Client: I'm working on a binder for an Hpt domain-containing protein from Acidobacterium, and the sequence I have may be only one domain of it. Hpt domains typically pass phosphate groups along bacterial signalling relays.
Target sequence: MALDDEKLATIQIKLDAIWKASKPALLERLATLESSCGEWLDHPENEDARQTAHDAAHKLAGVLGTFGLARGSQIASEIERIVSTPGHEPLPQMPHLLAELREMIVVKQ
My starting point is a 68-residue minibinder.
Starting binder: SPSAEAIELIRELLELILEWAIEGGNEEEARRLVRAVQEAADVFGFSEREFERLVRALRRKRRRRRRR

Here is the predicted structure of the unmutated complex.
């Protein structure tokens, strides 16, 4: 094993440790996304809820990609896209997207 | 604001990435990794300014250590 490969493996171990340490805060950010999406779906005119959902989804998309949850990052990006357009009609698949996202974060060790 | 444990984890990871970049000539890949770690650091409560300060301090430290 080359020295560069050994250091890269150590970097991955540290990323895993950061994942474990950040998981509670990530679940809080997900709860914010779930709550704000729910409020926006019930009241599409609520711009504060829409903006909160946008910001939470954007941040989750970035961090989930960092930790190798490519599908989770894609889901968060899709949610971000949906909530980015004022007056966009809520999509019926939004609750399913949120449930899948939660499952991915919860089950990753 | 970030906990002491979170600060140490982020610092250790950045230090390893920067060492890997300097020793192996992986500067572009290291820059990608540092930006990815920055997104994670936001979850821990780092401001953008705090994170940038940490990265600059570690880069200065690595360059000085290697100039012997």
């Amino acid at each position: 094993m080359a020295l560069d490969d050994e250091k890269l493996a150590t970097i991955q171990i540290k990323l895993d440790a950061i994942w474990k340490a950040s998981k509670p805060a990530l679940l809080e950010r997900l709860a914010t996304l779930e709550s704000s999406c729910g409020e926006w779906l019930d009241h599409p005119e609520n711009e504060d809820a829409r903006q909160t959902a946008h910001d939470a989804a954007h941040k989750l998309a970035g961090v989930l990609g960092t930790f190798g949850l490519a599908r989770g990052s894609q889901i968060a990006s899709e949610i971000e896209r949906i909530v980015s357009t004022p007056g966009h009609e809520p999509l019926p698949q939004m609750p399913h997207l949120l449930a899948e996202l939660r499952e991915m974060i919860v089950v990753k060790q | 604001s970030p906990s002491a444990e979170a600060i140490e984890l982020i610092r250790e990871l950045l230090e390893l990435i920067l060492e890997w970049a300097i020793e192996g000539g992986n500067e572009e890949e290291a820059r990608r990794l540092v930006r990815a770690v920055q997104e994670a650091a936001d979850v821990f409560g780092f401001s953008e300014r705090e994170f940038e300060r940490l990265v600059r301090a570690l880069r200065r430290k690595r360059r000085r250590r290697r100039r012997r």
What does the target's site look like, and where do your answers come from?

Consultant: The site is mostly helical. Much of it is greasy, with Leu8, Ile11, Leu15, Ile18, Leu26 and Phe67, while Lys7, Lys14 and Arg29 add positive charge. Structures and outcomes alike are computed, not measured: each mutation's effect is read from how a structure prediction model rates the interface. The starting binder is the first reference, and the model can't yet place it on the target with confidence.

Client: Consider glutamate 12 to aspartate in the binder's helix 1 with valine 43 to aspartate in helix 2. Does the pair raise, lower or preserve predicted binding?

Consultant: It lowers it, by prediction, so the reference stays. Neither binder has a trustworthy pose, so what residues 12 and 43 touch is unknown. The first mutation keeps its negative charge on a shorter side chain. The second puts a charge where there was a greasy side chain, which is the likelier cost if position 43 faces the target's greasy surface.

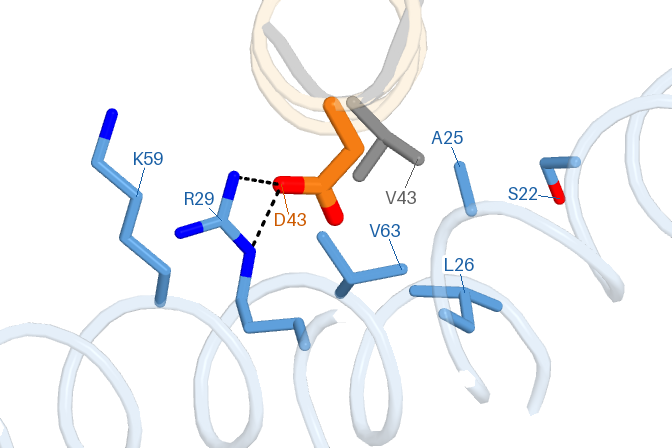
Close-up of valine 43 to aspartate, with the old side chain gray, the new one orange and target residues, including Ser22, Leu26 and Arg29, blue. The close-ups each come from a single predicted structure, whose polar contacts are dashed; the text follows the consensus of the predictions, so the two can differ.

Client: Could you describe how the mutant with alanine 36 to leucine and phenylalanine 44 to tryptophan, both in helix 2, fares against the reference?

Consultant: It fares worse in the prediction, and the reference is unchanged. Both mutations add greasy bulk, but with no reliable pose before or after, there are no contacts to show whether that bulk has room. The loss can't be assigned to either one.

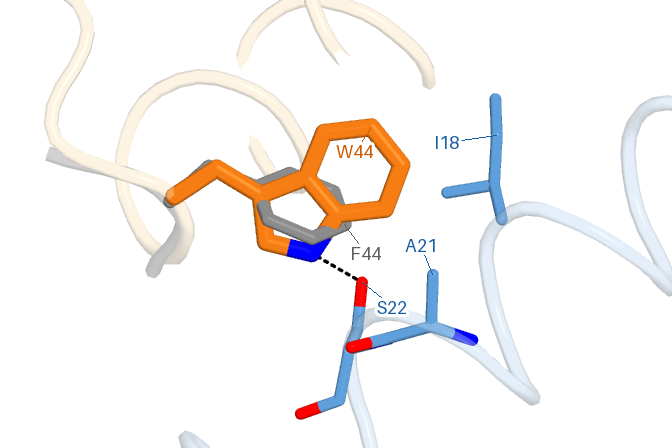
Close-up of phenylalanine 44 to tryptophan, with target residues Ile18, Ala21 and Ser22.

Client: I'm deciding whether to order a mutant with glycine 24 to asparagine in the loop after helix 1, plus valine 43 to arginine and phenylalanine 44 to tyrosine in helix 2. Is it predicted to bind better or worse than the reference?

Consultant: Worse; predicted binding drops, and the reference holds. The model still finds no dependable placement, so the contacts are silent. Arginine 43 is the most drastic change, swapping a compact greasy side chain for a long charged one, and may carry much of the cost. Asparagine 24 and tyrosine 44 can't be judged separately.

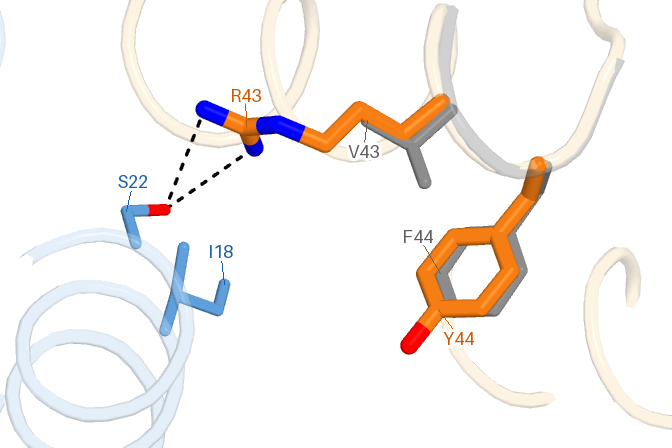
Close-up of valine 43 to arginine and phenylalanine 44 to tyrosine, the old binder laid onto the new pose, with target residues Ile18 and Ser22.

Client: True or false: valine 43 to threonine with phenylalanine 44 to glutamate makes the binder a weaker binder of the target.

Consultant: True, it is predicted to become weaker, so the reference stays put. Threonine is close to valine in size and only modestly polar. Glutamate is the bigger change, trading an aromatic ring for a negative charge, and is the likelier culprit. That rests on chemistry alone, since neither binder is confidently docked.

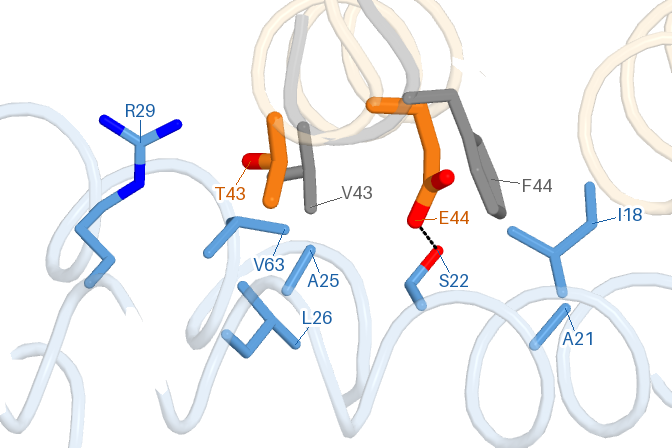
Close-up of valine 43 to threonine and phenylalanine 44 to glutamate, with target residues including Ile18, Ser22 and Leu26.

Client: Would leucine 16 to phenylalanine in helix 1, together with alanine 40 to arginine in helix 2, hurt the binder's predicted grip?

Consultant: Yes, predicted binding weakens, and the reference is kept. Arginine 40 puts a long, charged side chain where there was a tiny one, which could be hard to accommodate against a greasy surface. Phenylalanine 16 stays greasy but is larger. The pose is too uncertain to say what either residue meets, or to divide the blame.

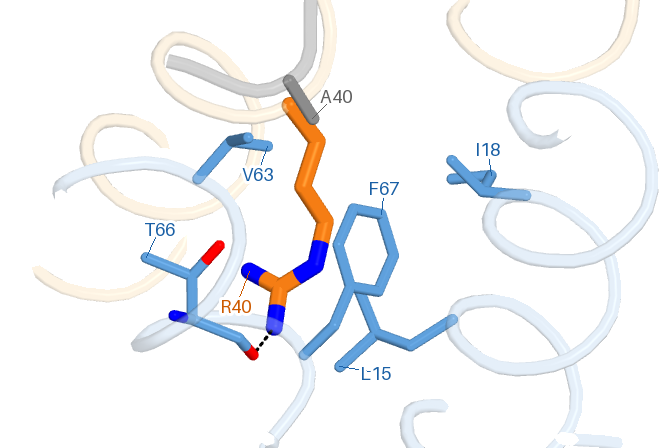
Close-up of alanine 40 to arginine, with target residues including Leu15, Ile18 and Phe67.

Client: Consider leucine 16 to phenylalanine again, now with aspartate 42 to lysine in helix 2. Does this raise, lower or preserve predicted binding?

Consultant: It lowers it, according to the model, and the reference doesn't change. Lysine 42 reverses a charge, which may be unhelpful beside a target site that already carries lysines and an arginine. Phenylalanine 16 is now in two losing pairs, which is suggestive but doesn't isolate it. Contacts remain unresolved on both sides of the comparison.

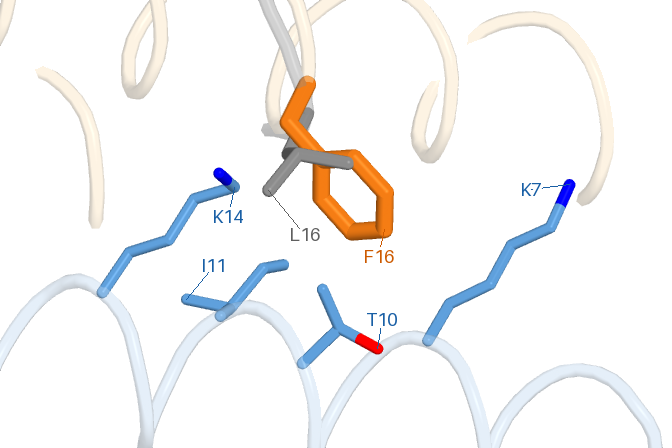
Close-up of leucine 16 to phenylalanine, with target residues Lys7, Thr10, Ile11 and Lys14.

Client: How does the mutant with isoleucine 10 to arginine in helix 1 and glutamate 39 to leucine in helix 2 fare against the reference?

Consultant: It is predicted to fare worse, leaving the reference as it was. The two mutations pull in opposite directions: position 10 goes from greasy to charged, position 39 from charged to greasy. The charge at position 10 is a plausible cost, but without a confident pose the model can't show which change matters.

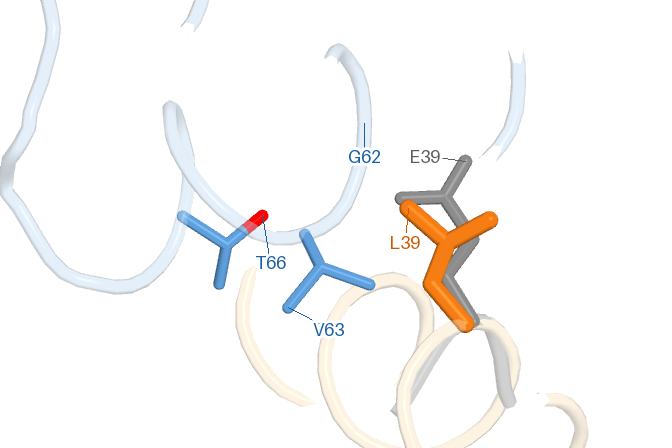
Close-up of glutamate 39 to leucine, with target residues Gly62, Val63 and Thr66.

Client: I'm weighing an order for aspartate 42 to serine with phenylalanine 44 to tyrosine, neighbours in helix 2. Better or worse than the reference, by prediction?

Consultant: Worse; predicted binding falls, and the reference remains. Serine 42 gives up a negative charge, while tyrosine 44 keeps the ring and adds a polar hydroxyl. Either could matter, but the binder still has no settled position on the target, so the reason stays open.

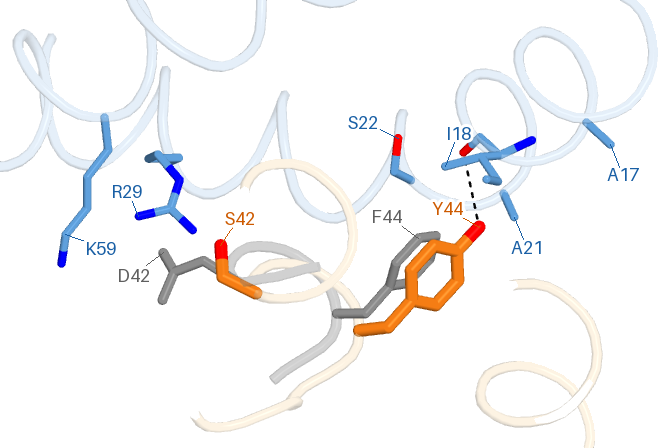
Close-up of aspartate 42 to serine and phenylalanine 44 to tyrosine, with target residues including Ile18, Ser22 and Arg29.

Client: True or false: leucine 33 to phenylalanine with glutamate 39 to alanine, both in helix 2, makes the binder a weaker binder of the target.

Consultant: False; it is predicted to become a stronger one, and this mutant becomes the new reference. The model now gives a pose worth reading. Phenylalanine 33 nestles against the target's Leu8, Ile11 and Leu15, and alanine 39 rests on Val63. Both changes put greasy side chains against greasy neighbours, which probably helps, though their shares can't be separated.

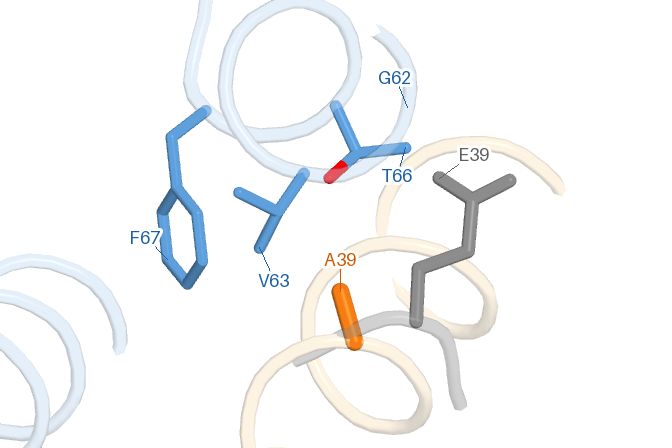
Close-up of glutamate 39 to alanine, with target residues Gly62, Val63, Thr66 and Phe67.

Client: With that pair carried forward, would glutamate 19 to arginine in helix 1 and valine 43 to threonine in helix 2 hurt the predicted grip?

Consultant: No, predicted binding holds about steady, and the reference is retained. Residue 19 only grazes the target's Lys7, whether it is glutamate or arginine, so its charge may count for little here. Valine 43 sits against Ser22, Ala25 and Leu26; threonine keeps the last two. Similar size probably explains why the swap is tolerated.

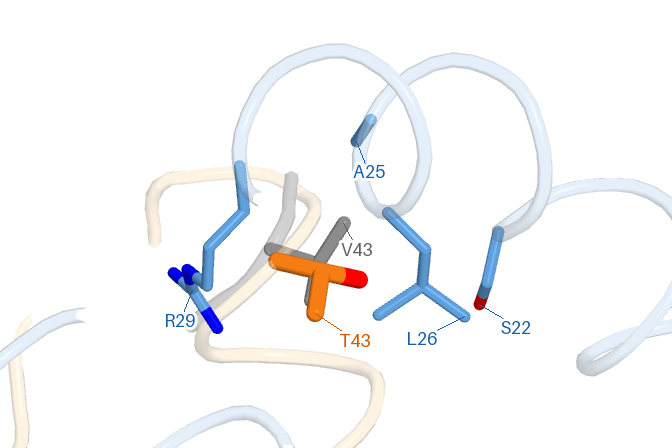
Close-up of valine 43 to threonine, with target residues Ser22, Ala25, Leu26 and Arg29.

Client: Consider phenylalanine 33 to methionine with phenylalanine 44 to glutamine, both in helix 2. Does predicted binding rise, fall or stay put?

Consultant: It stays about the same in the prediction, so the reference stands. Methionine 33 is still greasy and keeps the target's Leu8 and Ile11, but loses Leu15. Phenylalanine 44 packs against Ala21 and Ser22; glutamine replaces that with a hydrogen bond to Ser22. The backbone of the binder's aspartate 42 also gains a hydrogen bond to Arg29. These gains may offset the lost packing.

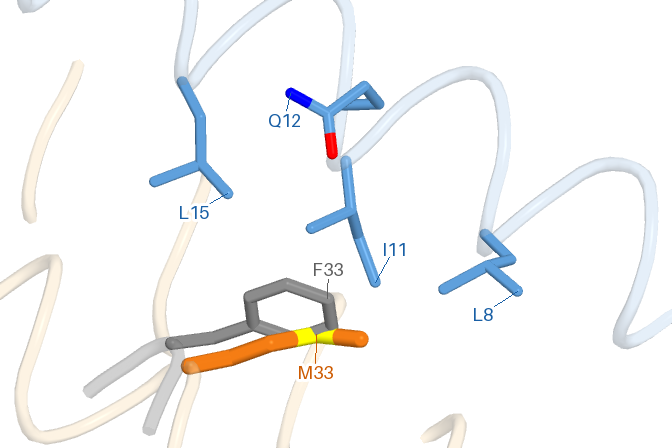
Close-up of phenylalanine 33 to methionine, with target residues Leu8, Ile11, Gln12 and Leu15.

Client: How does the mutant with leucine 9 to aspartate and glutamate 12 to phenylalanine in helix 1, plus phenylalanine 44 to leucine in helix 2, compare with the reference?

Consultant: It compares poorly: predicted binding is worse, and the reference is kept. In the reference, leucine 9 lies against the target's Ile18, glutamate 12 forms a salt bridge with Lys14, and phenylalanine 44 covers Ala21 and Ser22. The mutant loses its confident pose altogether. Putting a charge at a greasy contact while removing one that pairs with a lysine is a likely reason, but the three effects can't be separated.

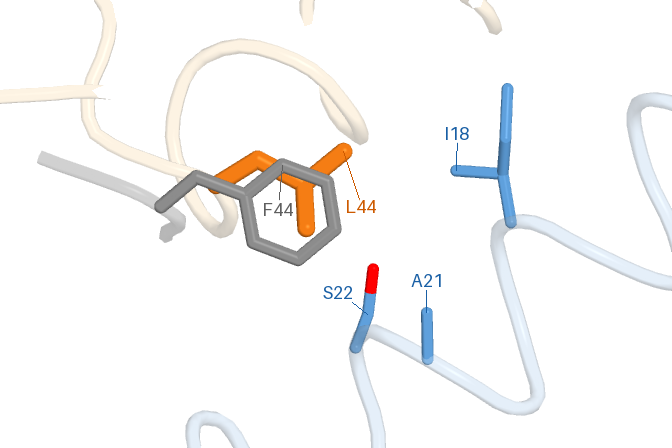
Close-up of phenylalanine 44 to leucine, with target residues Ile18, Ala21 and Ser22.

Client: I'm considering leucine 13 to isoleucine in helix 1 with alanine 36 to serine in helix 2. Is it predicted to bind better or worse than the reference?

Consultant: Neither; the prediction is about the same, and the reference carries on. Leucine 13 packs against the target's Ile11, Lys14 and Leu15. Isoleucine, equally greasy and of the same size, swaps Ile11 for Ile18. Alanine 36 leans on Thr66, whereas serine makes only loose contact with Leu15, Thr66 and Phe67. Neither change seems to disturb the interface much.

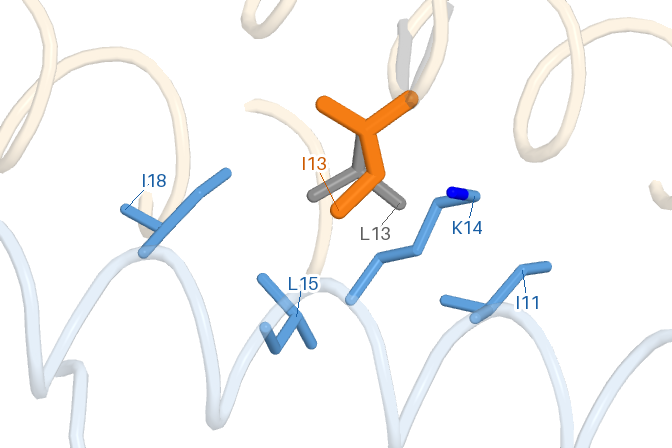
Close-up of leucine 13 to isoleucine, with target residues Ile11, Lys14, Leu15 and Ile18.

Client: True or false: alanine 6 to glutamate with tryptophan 20 to tyrosine, both in helix 1, makes the binder a weaker binder of the target.

Consultant: False; it is predicted to become stronger, and it takes over as the reference. Tryptophan 20 meets only the target's Ile11, while tyrosine 20 reaches Lys7, Leu8 and Ile11. The broader contact is a probable contributor. Residue 6 has no steady contact with the target before or after, so any part it plays isn't visible.

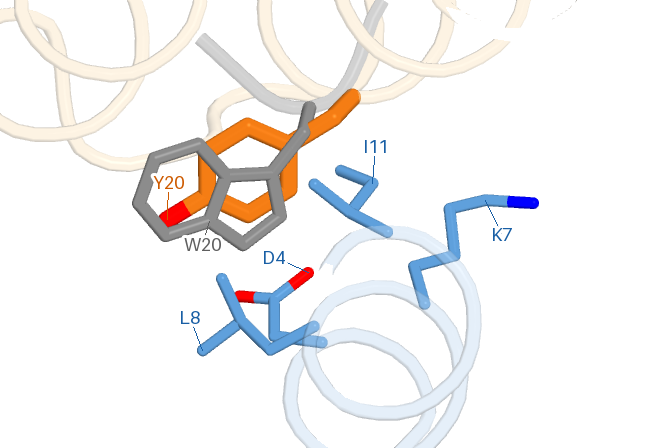
Close-up of tryptophan 20 to tyrosine, with target residues Asp4, Lys7, Leu8 and Ile11.

Client: Starting from that mutant, would tyrosine 20 to valine and phenylalanine 44 to tryptophan hurt the predicted grip?

Consultant: Yes, severely: predicted binding becomes far weaker, and the reference is untouched. Tyrosine 20 covers the target's Lys7, Leu8 and Ile11, and phenylalanine 44 covers Ile18, Ala21 and Ser22. With both changed, the confident pose disappears. Valine is much smaller than tyrosine and has no ring, so it probably can't cover the same area; tryptophan 44 may add to the damage.

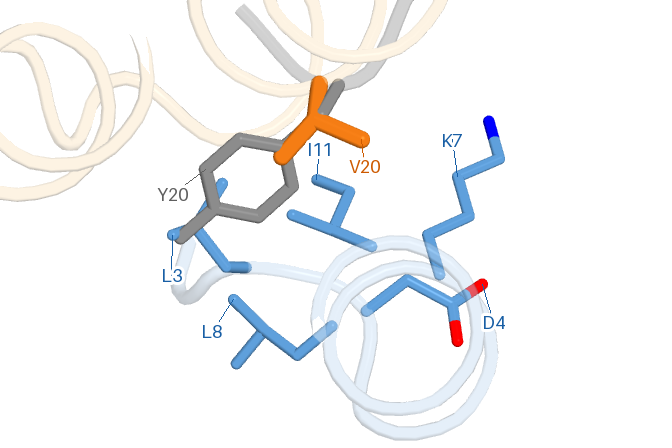
Close-up of tyrosine 20 to valine, with target residues including Lys7, Leu8 and Ile11.

Client: Consider isoleucine 17 to phenylalanine in helix 1 with alanine 39 to valine in helix 2. Does this raise, lower or preserve predicted binding?

Consultant: It lowers it by a wide margin in the prediction, so the reference stays. Isoleucine 17 packs against the target's Ile11, and alanine 39 against Val63 and Thr66. Both replacements are greasy but bulkier, and the model no longer finds a convincing pose. Crowding is a reasonable inference, though the pair doesn't show which residue causes it.

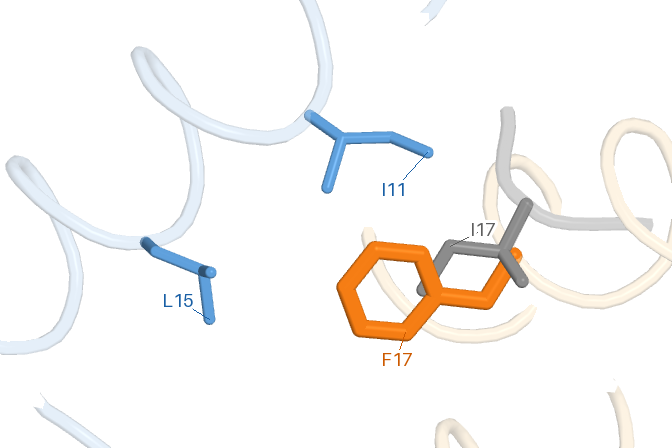
Close-up of isoleucine 17 to phenylalanine, with target residues Ile11 and Leu15.

Client: How does the mutant with alanine 36 to isoleucine and alanine 40 to glycine in helix 2, plus arginine 64 to glutamate in helix 3, fare against the reference?

Consultant: Far better, by prediction, and it becomes the new reference. Alanine 36 only skims the target's Leu15, Thr66 and Phe67; isoleucine packs firmly on Leu15 and Phe67, and that added greasy contact probably helps. Glycine 40 gives up alanine's packing on Phe67 for light touches on Ile18, Ser22 and Phe67. Residue 64 has no steady contact either way. Elsewhere, leucine 9 gains Lys14 and Ala17, leucine 16 gains Ile11, and tyrosine 20 loses Lys7. The three mutations' shares remain unknown.

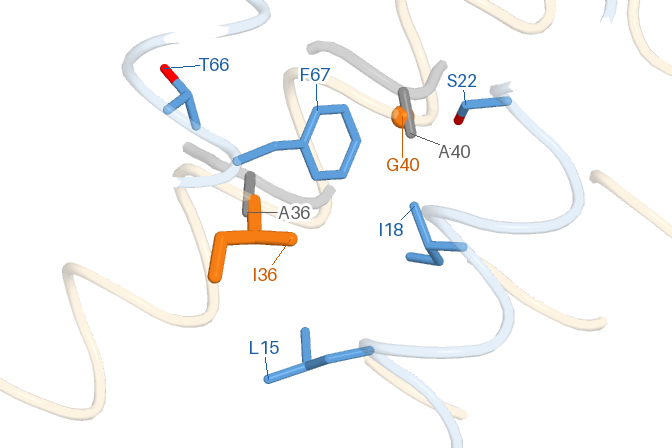
Close-up of alanine 36 to isoleucine and alanine 40 to glycine, with target residues including Leu15, Ile18 and Phe67.

Client: On top of those three, I'm thinking of ordering isoleucine 10 to valine in helix 1 with aspartate 42 to serine and valine 43 to threonine in helix 2. Better or worse, by prediction?

Consultant: Neither; predicted binding is about the same, and the reference is not replaced. Residue 10 brushes the target's Ile18 as either isoleucine or valine. Serine 42 loses aspartate's salt bridge with Arg29, and threonine 43 keeps Ser22 but loses Leu26. Valine 37 also loses its packing on Ile18. The contacts alone would suggest some cost, so they don't explain the steady result.

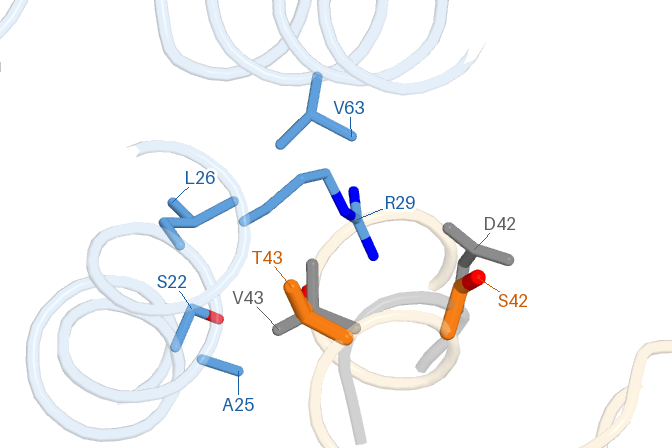
Close-up of aspartate 42 to serine and valine 43 to threonine, with target residues including Ser22, Leu26 and Arg29.

Client: So which binder comes out on top overall?

Consultant: The mutant with isoleucine 36, glycine 40 and glutamate 64, which also carries phenylalanine 33, alanine 39, glutamate 6 and tyrosine 20 from earlier rounds. It is predicted to be far better than the starting binder, with a confident modelled interface. Whether it really binds is unknown.
Final binder: SPSAEEIELIRELLELILEYAIEGGNEEEARRFVRIVQAGADVFGFSEREFERLVRALRRKRRERRRR

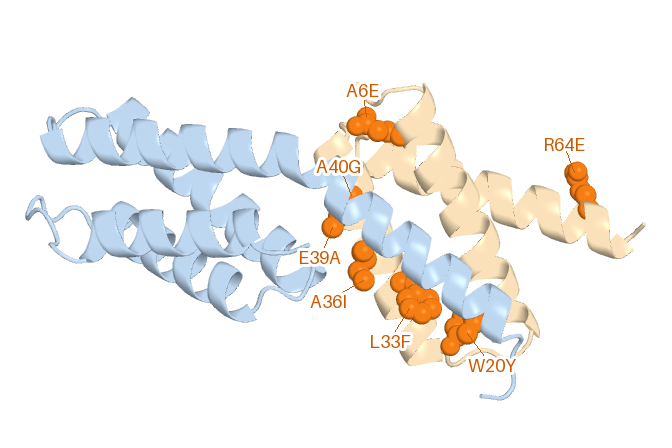
The whole final complex, with the target pale blue, the binder pale orange and the side chains that differ from the start shown as orange spheres.

Client: What does this target want from a binder?

Consultant: The predictions favor two binder helices that lay greasy side chains on the target's helical surface, with acidic residues near its positive charges.

In helix 1, leucines 9, 13 and 16 cover a stretch from Ile11 to Ile18. Isoleucine also serves at 13, but phenylalanine at 16 appears only in losing pairs. Position 20 favors a broad aromatic: tyrosine arrives with a gain, and valine with a steep loss.

In helix 2, position 33 suits a large greasy side chain, phenylalanine or perhaps methionine, against Leu8 and Ile11. Isoleucine 36 reaches Leu15 and Phe67, although leucine there sits in a losing pair, so size alone isn't the rule. Position 39 favors alanine, since both leucine and valine come with losses. Position 40 is small in every reference, and arginine there accompanies a loss. Position 43 accepts valine or threonine, while aspartate and arginine appear only in losing mutants. Phenylalanine is the safest choice at 44: glutamine is tolerated once, but tryptophan, tyrosine, leucine and glutamate all come with losses.

For charge, glutamate 12 pairs with Lys14, glutamates 19 and 23 with Lys7, and aspartate 42 with Arg29. The pairings at 19 and 42 look helpful but not essential, since mutants lacking those acids can hold steady.

What to avoid, then, is charge at the greasy contacts and extra bulk at position 39. Every mutant here combines at least two mutations, so these are leanings for single positions, best checked one mutation at a time.